# Fitting a nanobody to the helical surface of a stress-response barrel protein

The side of an exposed helix poses an awkward chemical problem. It offers little depth in which to bury a side chain, and its nonpolar patches lie among charged groups that are already well served by water. A binder has to cover the former while compensating the latter for any water it displaces. The target in this case, a stress-response A/B barrel domain-containing protein from Sordariomycetes, presented such a surface, with lysines and acidic residues interspersed among aliphatic ones and loops alongside.

Target sequence: MATRIHRVTLFKIPKPEDQTKLIEQYKVLLATNSKDGKPYILSLTAGIAEQDQRSQGFTVVSKTEFASIDDMRYFDDECKAHQDVKAFVSKSLTVEGVMTVYFTPGVSGGASP

The binder was a nanobody (VHH) of 125 residues, for which no reliable binding pose could initially be predicted.

Starting sequence: QVQLVESGGGSVQAGGSLRLSCVASGDISDDYVMGWFRQAPGKEREGVAALTASGIGTYYADSVKGRFTVSLDNAKNTVYLQMNSLKPEDTALYYCAAIDVNAWDGTSLSDLTYWGQGTQVTVSA

A model of the two together, with the target as the first chain:
């Protein structure tokens, strides 16, 4: 079976209004992402972190999944919809830190709903 | 469940303006992304402009930035595309779309995307 590439970005965005603005941009990214004329992001989840002392100042998280490393590299470097998000973040939001990791799952599974 | 009806298309000379409207009905949530796509003959459909229900999240294709404005009237469930300074290359069938981004459960986005029938825009040189 083809294994997805998972990618997680955490943001330190202290202003609640900036956090909401970033979530709005992720909604647009989900709706408009395209590679060769087709949506290619297999999963996108983004949210504002709940209050928790373990969060260490991170306030927004996004998680994306791709069919291949090439699709993730396209997302990182070429995807217009994602470039628009990155430009918005750098131009319009106060961001104190960003952490990005990506991985192929070492384990996957879960209870059926 | 969601029905979209476009109007406002037509023929115009280069440099002119048109305003497209799309009335949405049915099970529309406040979390939909509403937008406009277009398809010229022999080309793939492309995104033109989109916005979230709050109006905070917006998207514009580079080819239309500064000329087109997308807006939403929540009271009328209507999304608009104001098209100014039209060029012959804007000629296309324009589609309204609604994407329910909060109902997505890991299956296909095509099942969460509703399309209108399209309205033709023709720009003469």
């Amino acid at each position: 079976m083809a294994t997805r590439i998972h990618r997680v970005t955490l943001f330190k965005i202290p202003k609640p209004e900036d956090q909401t603005k970033l979530i709005e941009q992720y909604k647009v990214l989900l709706a408009t992402n395209s590679k060769d004329g087709k949506p290619y992001i297999l999963s996108l989840t983004a949210g504002i972190a709940e209050q928790d002392q373990r969060s260490q100042g991170f306030t927004v998280v996004s998680k994306t999944e791709f069919a291949s490393i090439d699709d993730m590299r396209y997302f990182d470097d070429e995807c217009k919809a994602h470039q628009d998000v990155k430009a918005f973040v750098s131009k319009s939001l106060t961001v104190e830190g960003v952490m990005t990791v990506y991985f192929t799952p070492g384990v996957s599974g879960g209870a059926s709903p | 469940q969601v029905q979209l009806v476009e109007s406002g298309g037509g023929s115009v000379q280069a440099g002119g303006s048109l305003r497209l409207s799309c009335v949405a009905s049915g099970d529309i949530s406040d979390d939909y992304v509403m937008g406009w796509f277009r398809q010229a003959p022999g080309k793939e459909r492309e995104g033109v402009a989109a916005l979230t229900a709050s109006g905070i999240g917006t998207y514009y294709a580079d080819s239309v930035k500064g000329r087109f404005t997308v807006s939403l009237d929540n009271a009328k469930n209507t999304v608009y595309l104001q098209m100014n300074s039209l060029k012959p290359e804007d000629t296309a069938l324009y589609y309204c779309a609604a994407i329910d981004v909060n109902a997505w459960d890991g299956t296909s986005l095509s099942d969460l995307t509703y399309w209108g029938q399209g309205t033709q825009v023709t720009v003469s040189a």

All structures and outcomes described here were computed, and none was measured in an assay. Each design was made from, and compared with, the best sequence found up to that point, called the parent sequence. Residues are numbered sequentially along each chain, without an antibody numbering scheme, and replacements always refer to the binder.

## 1. Gly57Leu

The prediction was that, should Gly57Leu be made, recognition of the target would deteriorate. The replacement put a branched hydrocarbon into CDR2 where there had been no side chain. Leucine needs more room than glycine and allows the backbone less freedom, and either could have mattered. Neither sequence had a dependable pose, however, so no contact could be blamed. Gly57 was retained.

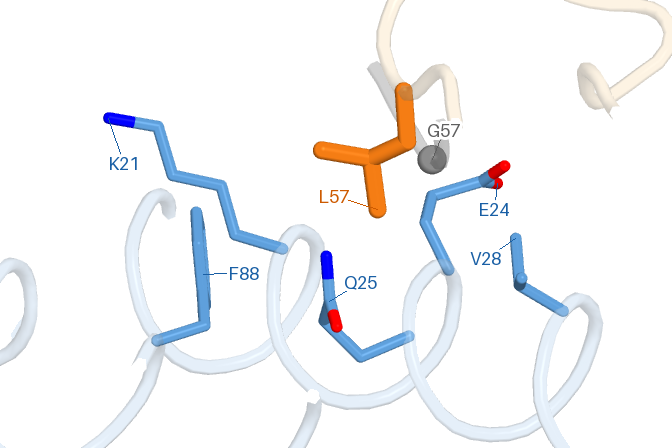
Gly57Leu near target Lys21, Glu24, Gln25, Val28 and Phe88, with the old residue in gray, the new side chain in orange and the target's residues in blue. Each close-up shows one of several predicted models, with close polar atoms joined by dashes; the text counts only contacts that most of the models share.

## 2. Thr52Ala

According to the prediction, Thr52Ala made the binder no better or worse at holding the target. This CDR2 position lost a hydroxyl and a methyl group, but the binder's placement was uncertain both before and after. A neutral result under those conditions said little about what threonine might do in a formed interface. The parent sequence stayed as it was.

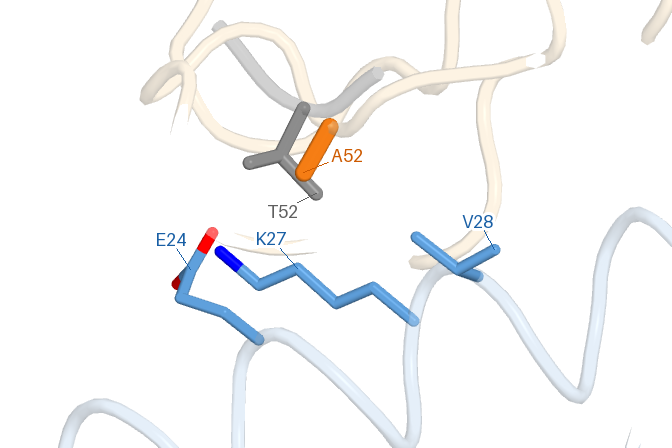
Thr52Ala with target Glu24, Lys27 and Val28.

## 3. Thr107Pro

With Thr107Pro applied, binding to the target was predicted to be enhanced. A credible pose now emerged, in which the new CDR3 proline only grazed target Arg4 and Leu42. Such light contact seemed insufficient to explain the gain. Because the proline ring restricts backbone rotation, a plausible inference was that it favored a loop shape suited to the target. This design became the parent sequence.

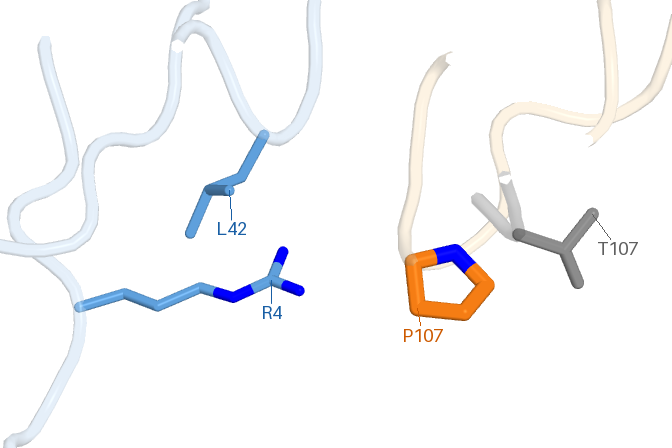
Thr107Pro with target Arg4 and Leu42.

## 4. Asp100Arg

By the model's reckoning, the Asp100Arg variant was a stronger binder than the parent sequence. The aspartate in CDR3 had made no consistent contact, and the arginine merely brushed target Leu30.

The larger changes lay elsewhere. Binder Tyr59 came to rest against target Lys80, and the backbone of binder Tyr60 formed a hydrogen bond to the same lysine. In exchange, binder Asp31 lost its salt bridge with target Lys27, and binder Leu109 lost its packing on target Leu30. The charge reversal thus appeared to act indirectly, perhaps by adjusting how the nanobody sat. Arg100 was carried forward.

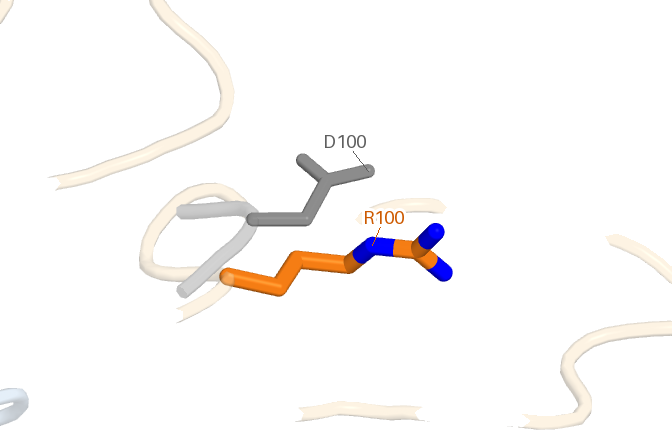
Asp100Arg, with no target residue near enough to be drawn.

## 5. Ala53Arg

Following Ala53Arg, the computed affinity for the target increased relative to the parent sequence. Neither alanine nor arginine at this CDR2 position touched the target consistently, but the salt bridge between binder Asp31 and target Lys27 returned. That restored ion pair may have accounted for the improvement, although the contacts did not show how the arginine promoted it. Arg53 joined Pro107 and Arg100 in the parent sequence.

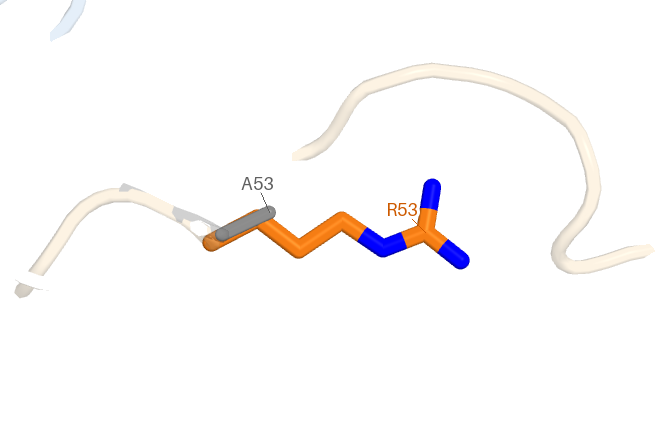
Ala53Arg, shown without target residues because none lies close by.

## 6. Thr52Ile

Should Thr52Ile be made, the model indicated, recognition of the target would deteriorate sharply. In the parent sequence, Thr52 hydrogen-bonded to target Glu24 and packed against both Glu24 and Lys27. With isoleucine, the binder no longer had a reliable pose.

Isoleucine keeps the branched shape of threonine but has an ethyl group in place of the hydroxyl. It probably deprived the carboxylate of a partner while crowding it with hydrocarbon. Alanine had also lacked the hydroxyl, but it was smaller and had been tried before there was a defined interface to disturb. Thr52 was kept.

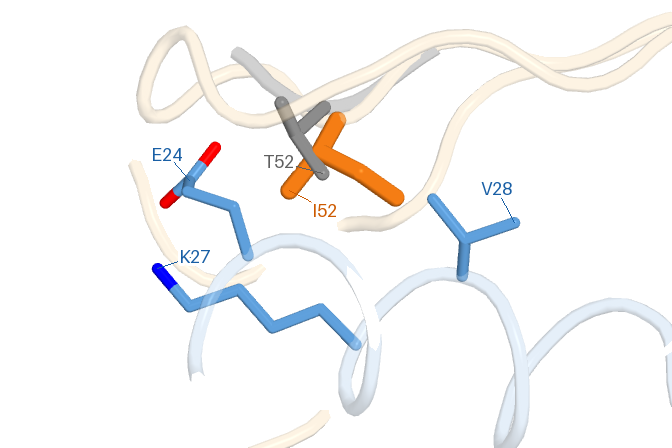
Thr52Ile laid onto the pose of the parent sequence, with target Glu24, Lys27 and Val28.

## 7. Gly57His and Ser108Ile

According to the prediction, Gly57His and Ser108Ile together made the binder much worse at holding the target. Gly57 had lain in faint contact with target Glu24, Gln25 and Val28, whereas Ser108 in CDR3 had no steady partner. The variant could not be placed with confidence. An imidazole ring might have been too large so near the helix, in keeping with the earlier leucine result, but the isoleucine could also have disturbed CDR3. Neither replacement was adopted.

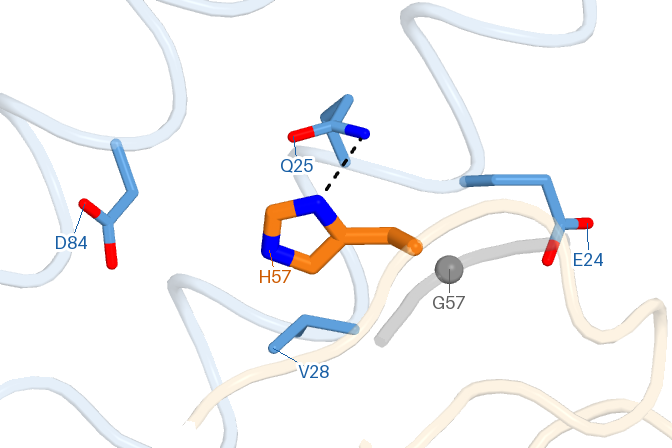
Gly57His with target Glu24, Gln25, Val28 and Asp84.

## 8. Tyr59Ile

With Tyr59Ile applied, modelled binding to the target was reduced. The CDR2 tyrosine had packed on target Val28 and Thr32. Isoleucine preserved those contacts and also reached target Ala81 and Asp84, while the backbone of binder Ile56 gained a hydrogen bond to target Gln25.

However, Glu44 in the binder's framework lost its packing on target Asp36 and Gly37, along with its hydrogen bond to the Gly37 backbone. This suggested that exchanging the broad ring for a shorter side chain had shifted the binder, tightening one edge of the interface at the expense of another. Tyr59 remained.

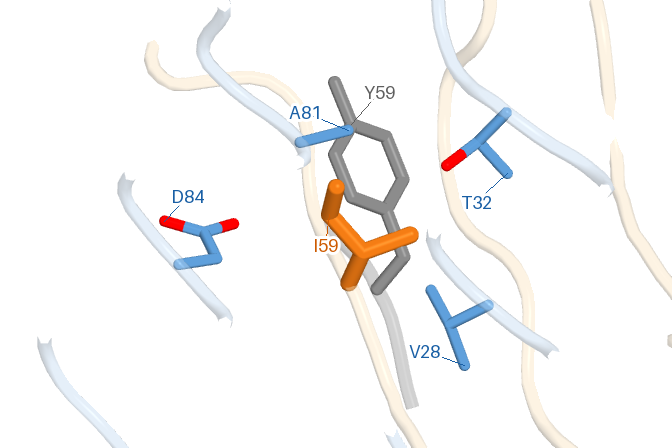
Tyr59Ile with target Val28, Thr32, Ala81 and Asp84.

## 9. Val33Thr

By the model's reckoning, the Val33Thr variant was a far weaker binder than the parent sequence. Val33 in CDR1 had packed on target Lys27 and Ala31, and threonine kept only the contact with the alanine.

The two side chains are almost identical in shape, so the likely cause was polarity. Valine suits the methyl group of an alanine and the hydrocarbon stem of a lysine. A hydroxyl in the same place would give up water, and here it found no hydrogen bond to the target in return. The replacement was discarded.

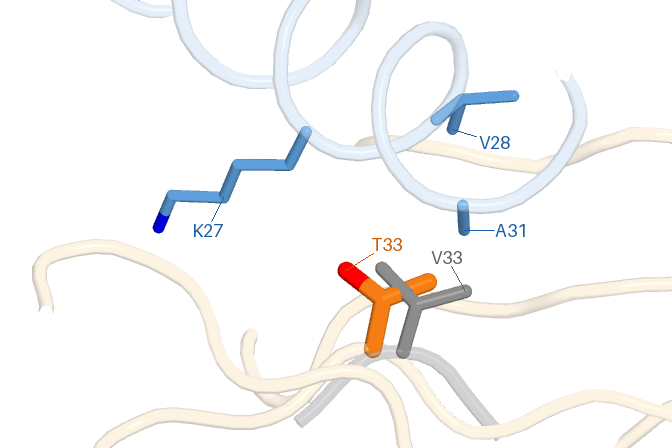
Val33Thr with target Lys27, Val28 and Ala31.

## 10. Asn102Leu

Following Asn102Leu, predicted affinity was maintained at about the level of the parent sequence. Neither the amide nor the hydrocarbon at this CDR3 position made a lasting contact with the target. Added hydrophobicity presumably brought nothing without a surface to cover, and the parent sequence was unchanged.

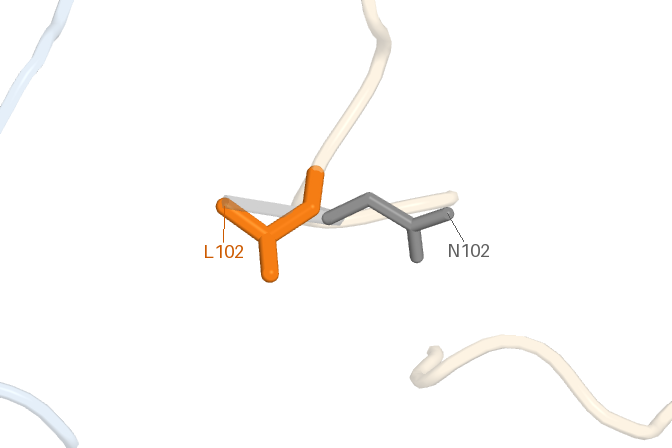
Asn102Leu, with no target residue within drawing distance.

## 11. Tyr59His

The model forecast that, should Tyr59His be made, recognition of the target would deteriorate greatly. Histidine still packed on target Val28 and Thr32, and it added a contact with Ala81 and a hydrogen bond to Asp84. Binder Lys65 also formed a salt bridge with that aspartate. Against these gains, binder Asp31 lost its salt bridge with target Lys27, and binder Glu44 no longer packed on target Asp36.

Both substitutes for Tyr59 had therefore approached Ala81 and Asp84 while loosening contacts elsewhere. The large tyrosine side chain seemed to support an orientation that neither smaller residue reproduced, and it was again retained.

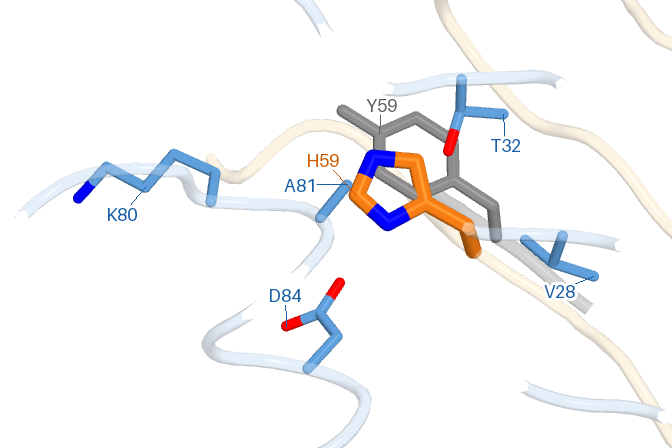
Tyr59His with target Val28, Thr32, Lys80, Ala81 and Asp84.

## 12. Ile56Arg

According to the prediction, Ile56Arg made the binder worse at holding the target. The CDR2 isoleucine had packed on target Lys21 and Glu24. Arginine kept the contact with Glu24 and gained a backbone hydrogen bond to Gln25, but it lost Lys21 and formed no salt bridge with the glutamate. Isoleucine was probably the better cover for the nonpolar stems of these residues, and a positive charge may have been unwelcome near the lysine. Ile56 stayed.

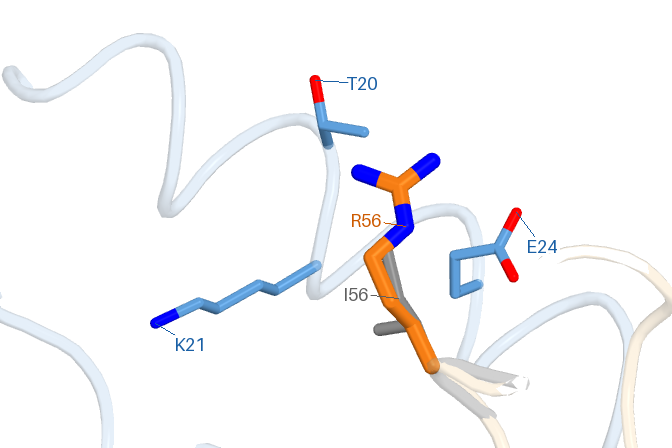
Ile56Arg with target Thr20, Lys21 and Glu24.

## 13. Asp30Gly and Gly57Ala

With Asp30Gly and Gly57Ala applied, binding was expected to be enhanced. Binder position 30, in CDR1, had no regular contact with either residue in place. At position 57, the glancing approach of glycine to target Glu24, Gln25 and Val28 gave way to definite packing of alanine on Glu24 and Gln25.

A methyl group may have filled a gap too narrow for leucine or histidine. Yet removing a charge and loosening the backbone in CDR1 could also have helped, and the two effects were not separated. Both replacements entered the parent sequence.

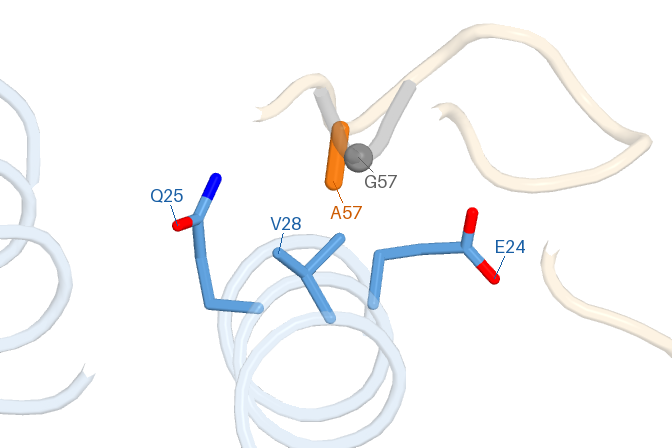
Gly57Ala with target Glu24, Gln25 and Val28.

## 14. Asn102Ser

By the model's reckoning, the Asn102Ser variant was about as good a binder as the parent sequence. Like asparagine and leucine before it, serine had no steady contact with the target. Tolerance of such different side chains suggested that this position contributed little to recognition. Asn102 was left in place.

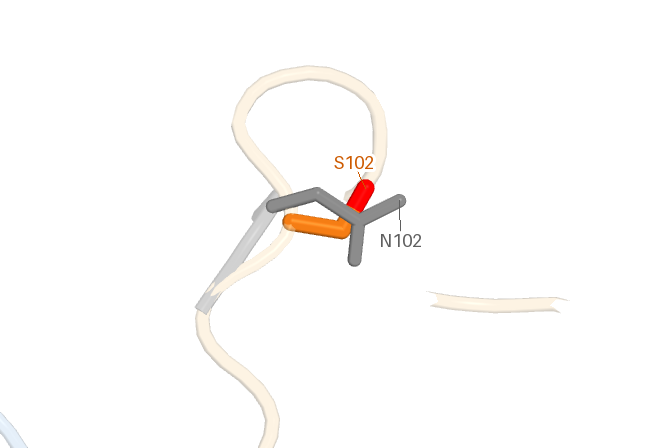
Asn102Ser, with no target residue close enough to appear.

## 15. Thr52Ile and Ser54Trp

Following Thr52Ile and Ser54Trp, computed affinity decreased steeply relative to the parent sequence. Thr52 and Ser54 had each hydrogen-bonded to target Glu24, with Thr52 also packing on Glu24 and Lys27. The pair of replacements removed both CDR2 hydroxyls, added considerable bulk and left no trustworthy pose. Since Thr52Ile alone had already been very damaging, the effect of tryptophan could not be judged, beyond its failure to rescue the design. Neither was kept.

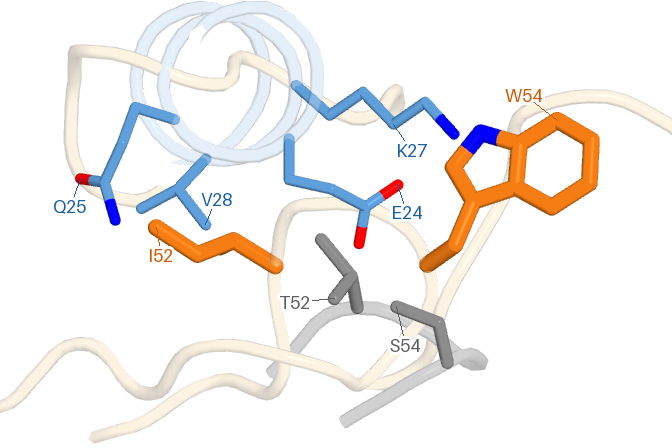
Thr52Ile and Ser54Trp laid onto the pose of the parent sequence, with target Glu24, Gln25, Lys27 and Val28.

## 16. Asp31Glu

Should Asp31Glu be made, the calculation implied, recognition of the target would deteriorate. The CDR1 aspartate had formed a salt bridge with target Lys27. Glutamate preserved the bridge and added packing on the lysine, but its extra methylene brought the carboxylate close to target Glu24. Repulsion between the like charges probably outweighed the added contact, so the length of the acid mattered as well as its charge. Asp31 was retained.

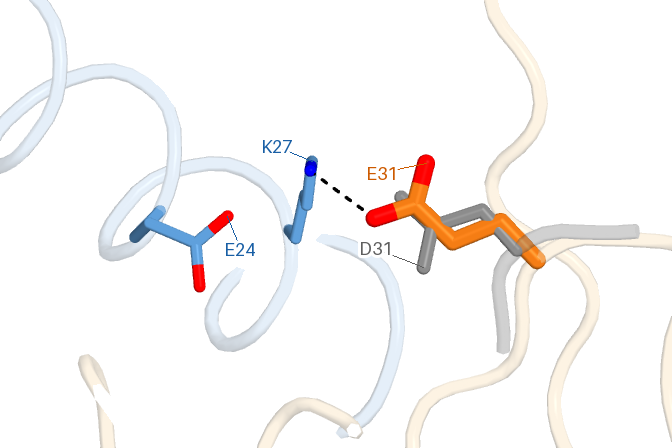
Asp31Glu with target Glu24 and Lys27.

## 17. Ser110Gly

According to the prediction, Ser110Gly left the binder no better or worse at holding the target. This CDR3 position had no persistent contact before or after, and neither the lost side chain nor the added flexibility had an evident effect. The parent sequence was kept.

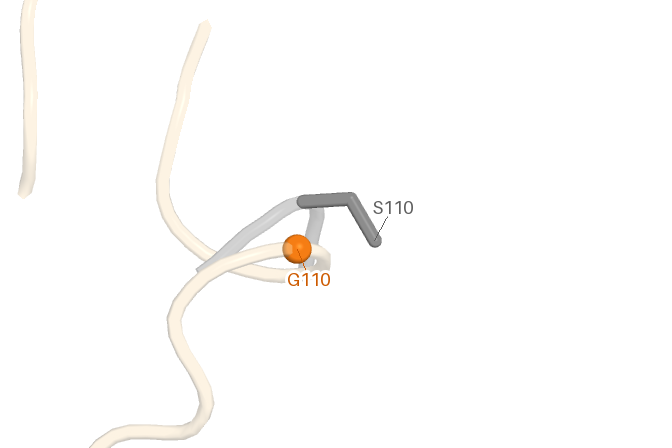
Ser110Gly, with no target residue near enough to be shown.

## The resulting binder and the demands of the site

The best sequence was design 13, which carried Asp30Gly, Ala53Arg, Gly57Ala, Asp100Arg and Thr107Pro. It was predicted to bind far better than the starting nanobody, although confidence in its modelled interface was only moderate.

Final sequence: QVQLVESGGGSVQAGGSLRLSCVASGDISGDYVMGWFRQAPGKEREGVAALTRSGIATYYADSVKGRFTVSLDNAKNTVYLQMNSLKPEDTALYYCAAIRVNAWDGPSLSDLTYWGQGTQVTVSA

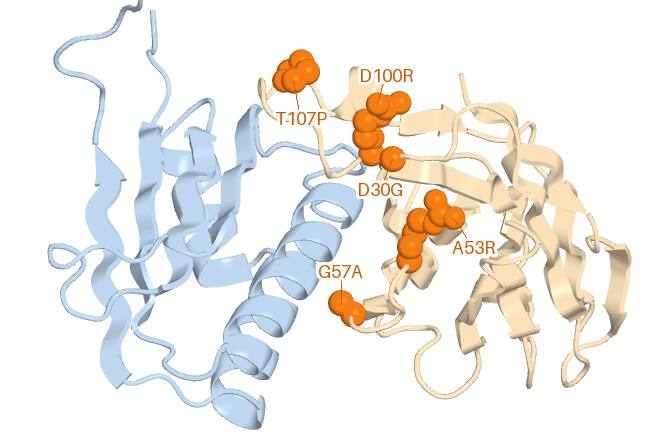
The whole final complex, with the target in pale blue, the binder in pale orange and the side chains that differ from the start as orange spheres.

The predictions favored a close chemical match around target Glu24 and Lys27. The glutamate received hydrogen bonds from the small hydroxyl-bearing binder residues Thr52 and Ser54. The lysine was best paired with a short acid, binder Asp31, and flanked by nonpolar Val33, which also covered target Ala31. Further along the helix, the preferred binder residues were aliphatic Ile56 against target Lys21 and Glu24, small Ala57 against Glu24 and Gln25, and aromatic Tyr59 across Val28, Thr32 and Lys80.

Other contacts completed the modelled interface but were not tested by replacement. In CDR3, Ile99 packed on target Ala31, Val101 on Lys27 and Leu30, and Leu109 on Leu30 and Pro39. In the framework, Glu44 lay against target Asp36 and Gly37, while the Tyr60 backbone and the Asp62 carboxylate engaged target Lys80. The predictions also favored Pro107, Arg100 and Arg53 in the binder, apparently for indirect reasons, and were indifferent to the changes tried at positions 102 and 110.

They disfavored a larger, nonpolar side chain at binder position 52, a hydroxyl at 33, a longer acid at 31, arginine at 56, smaller substitutes for Tyr59 and, less certainly, bulk at 57. On this surface, the predictions valued keeping the polar pairs and nonpolar packing intact above simply adding contacts.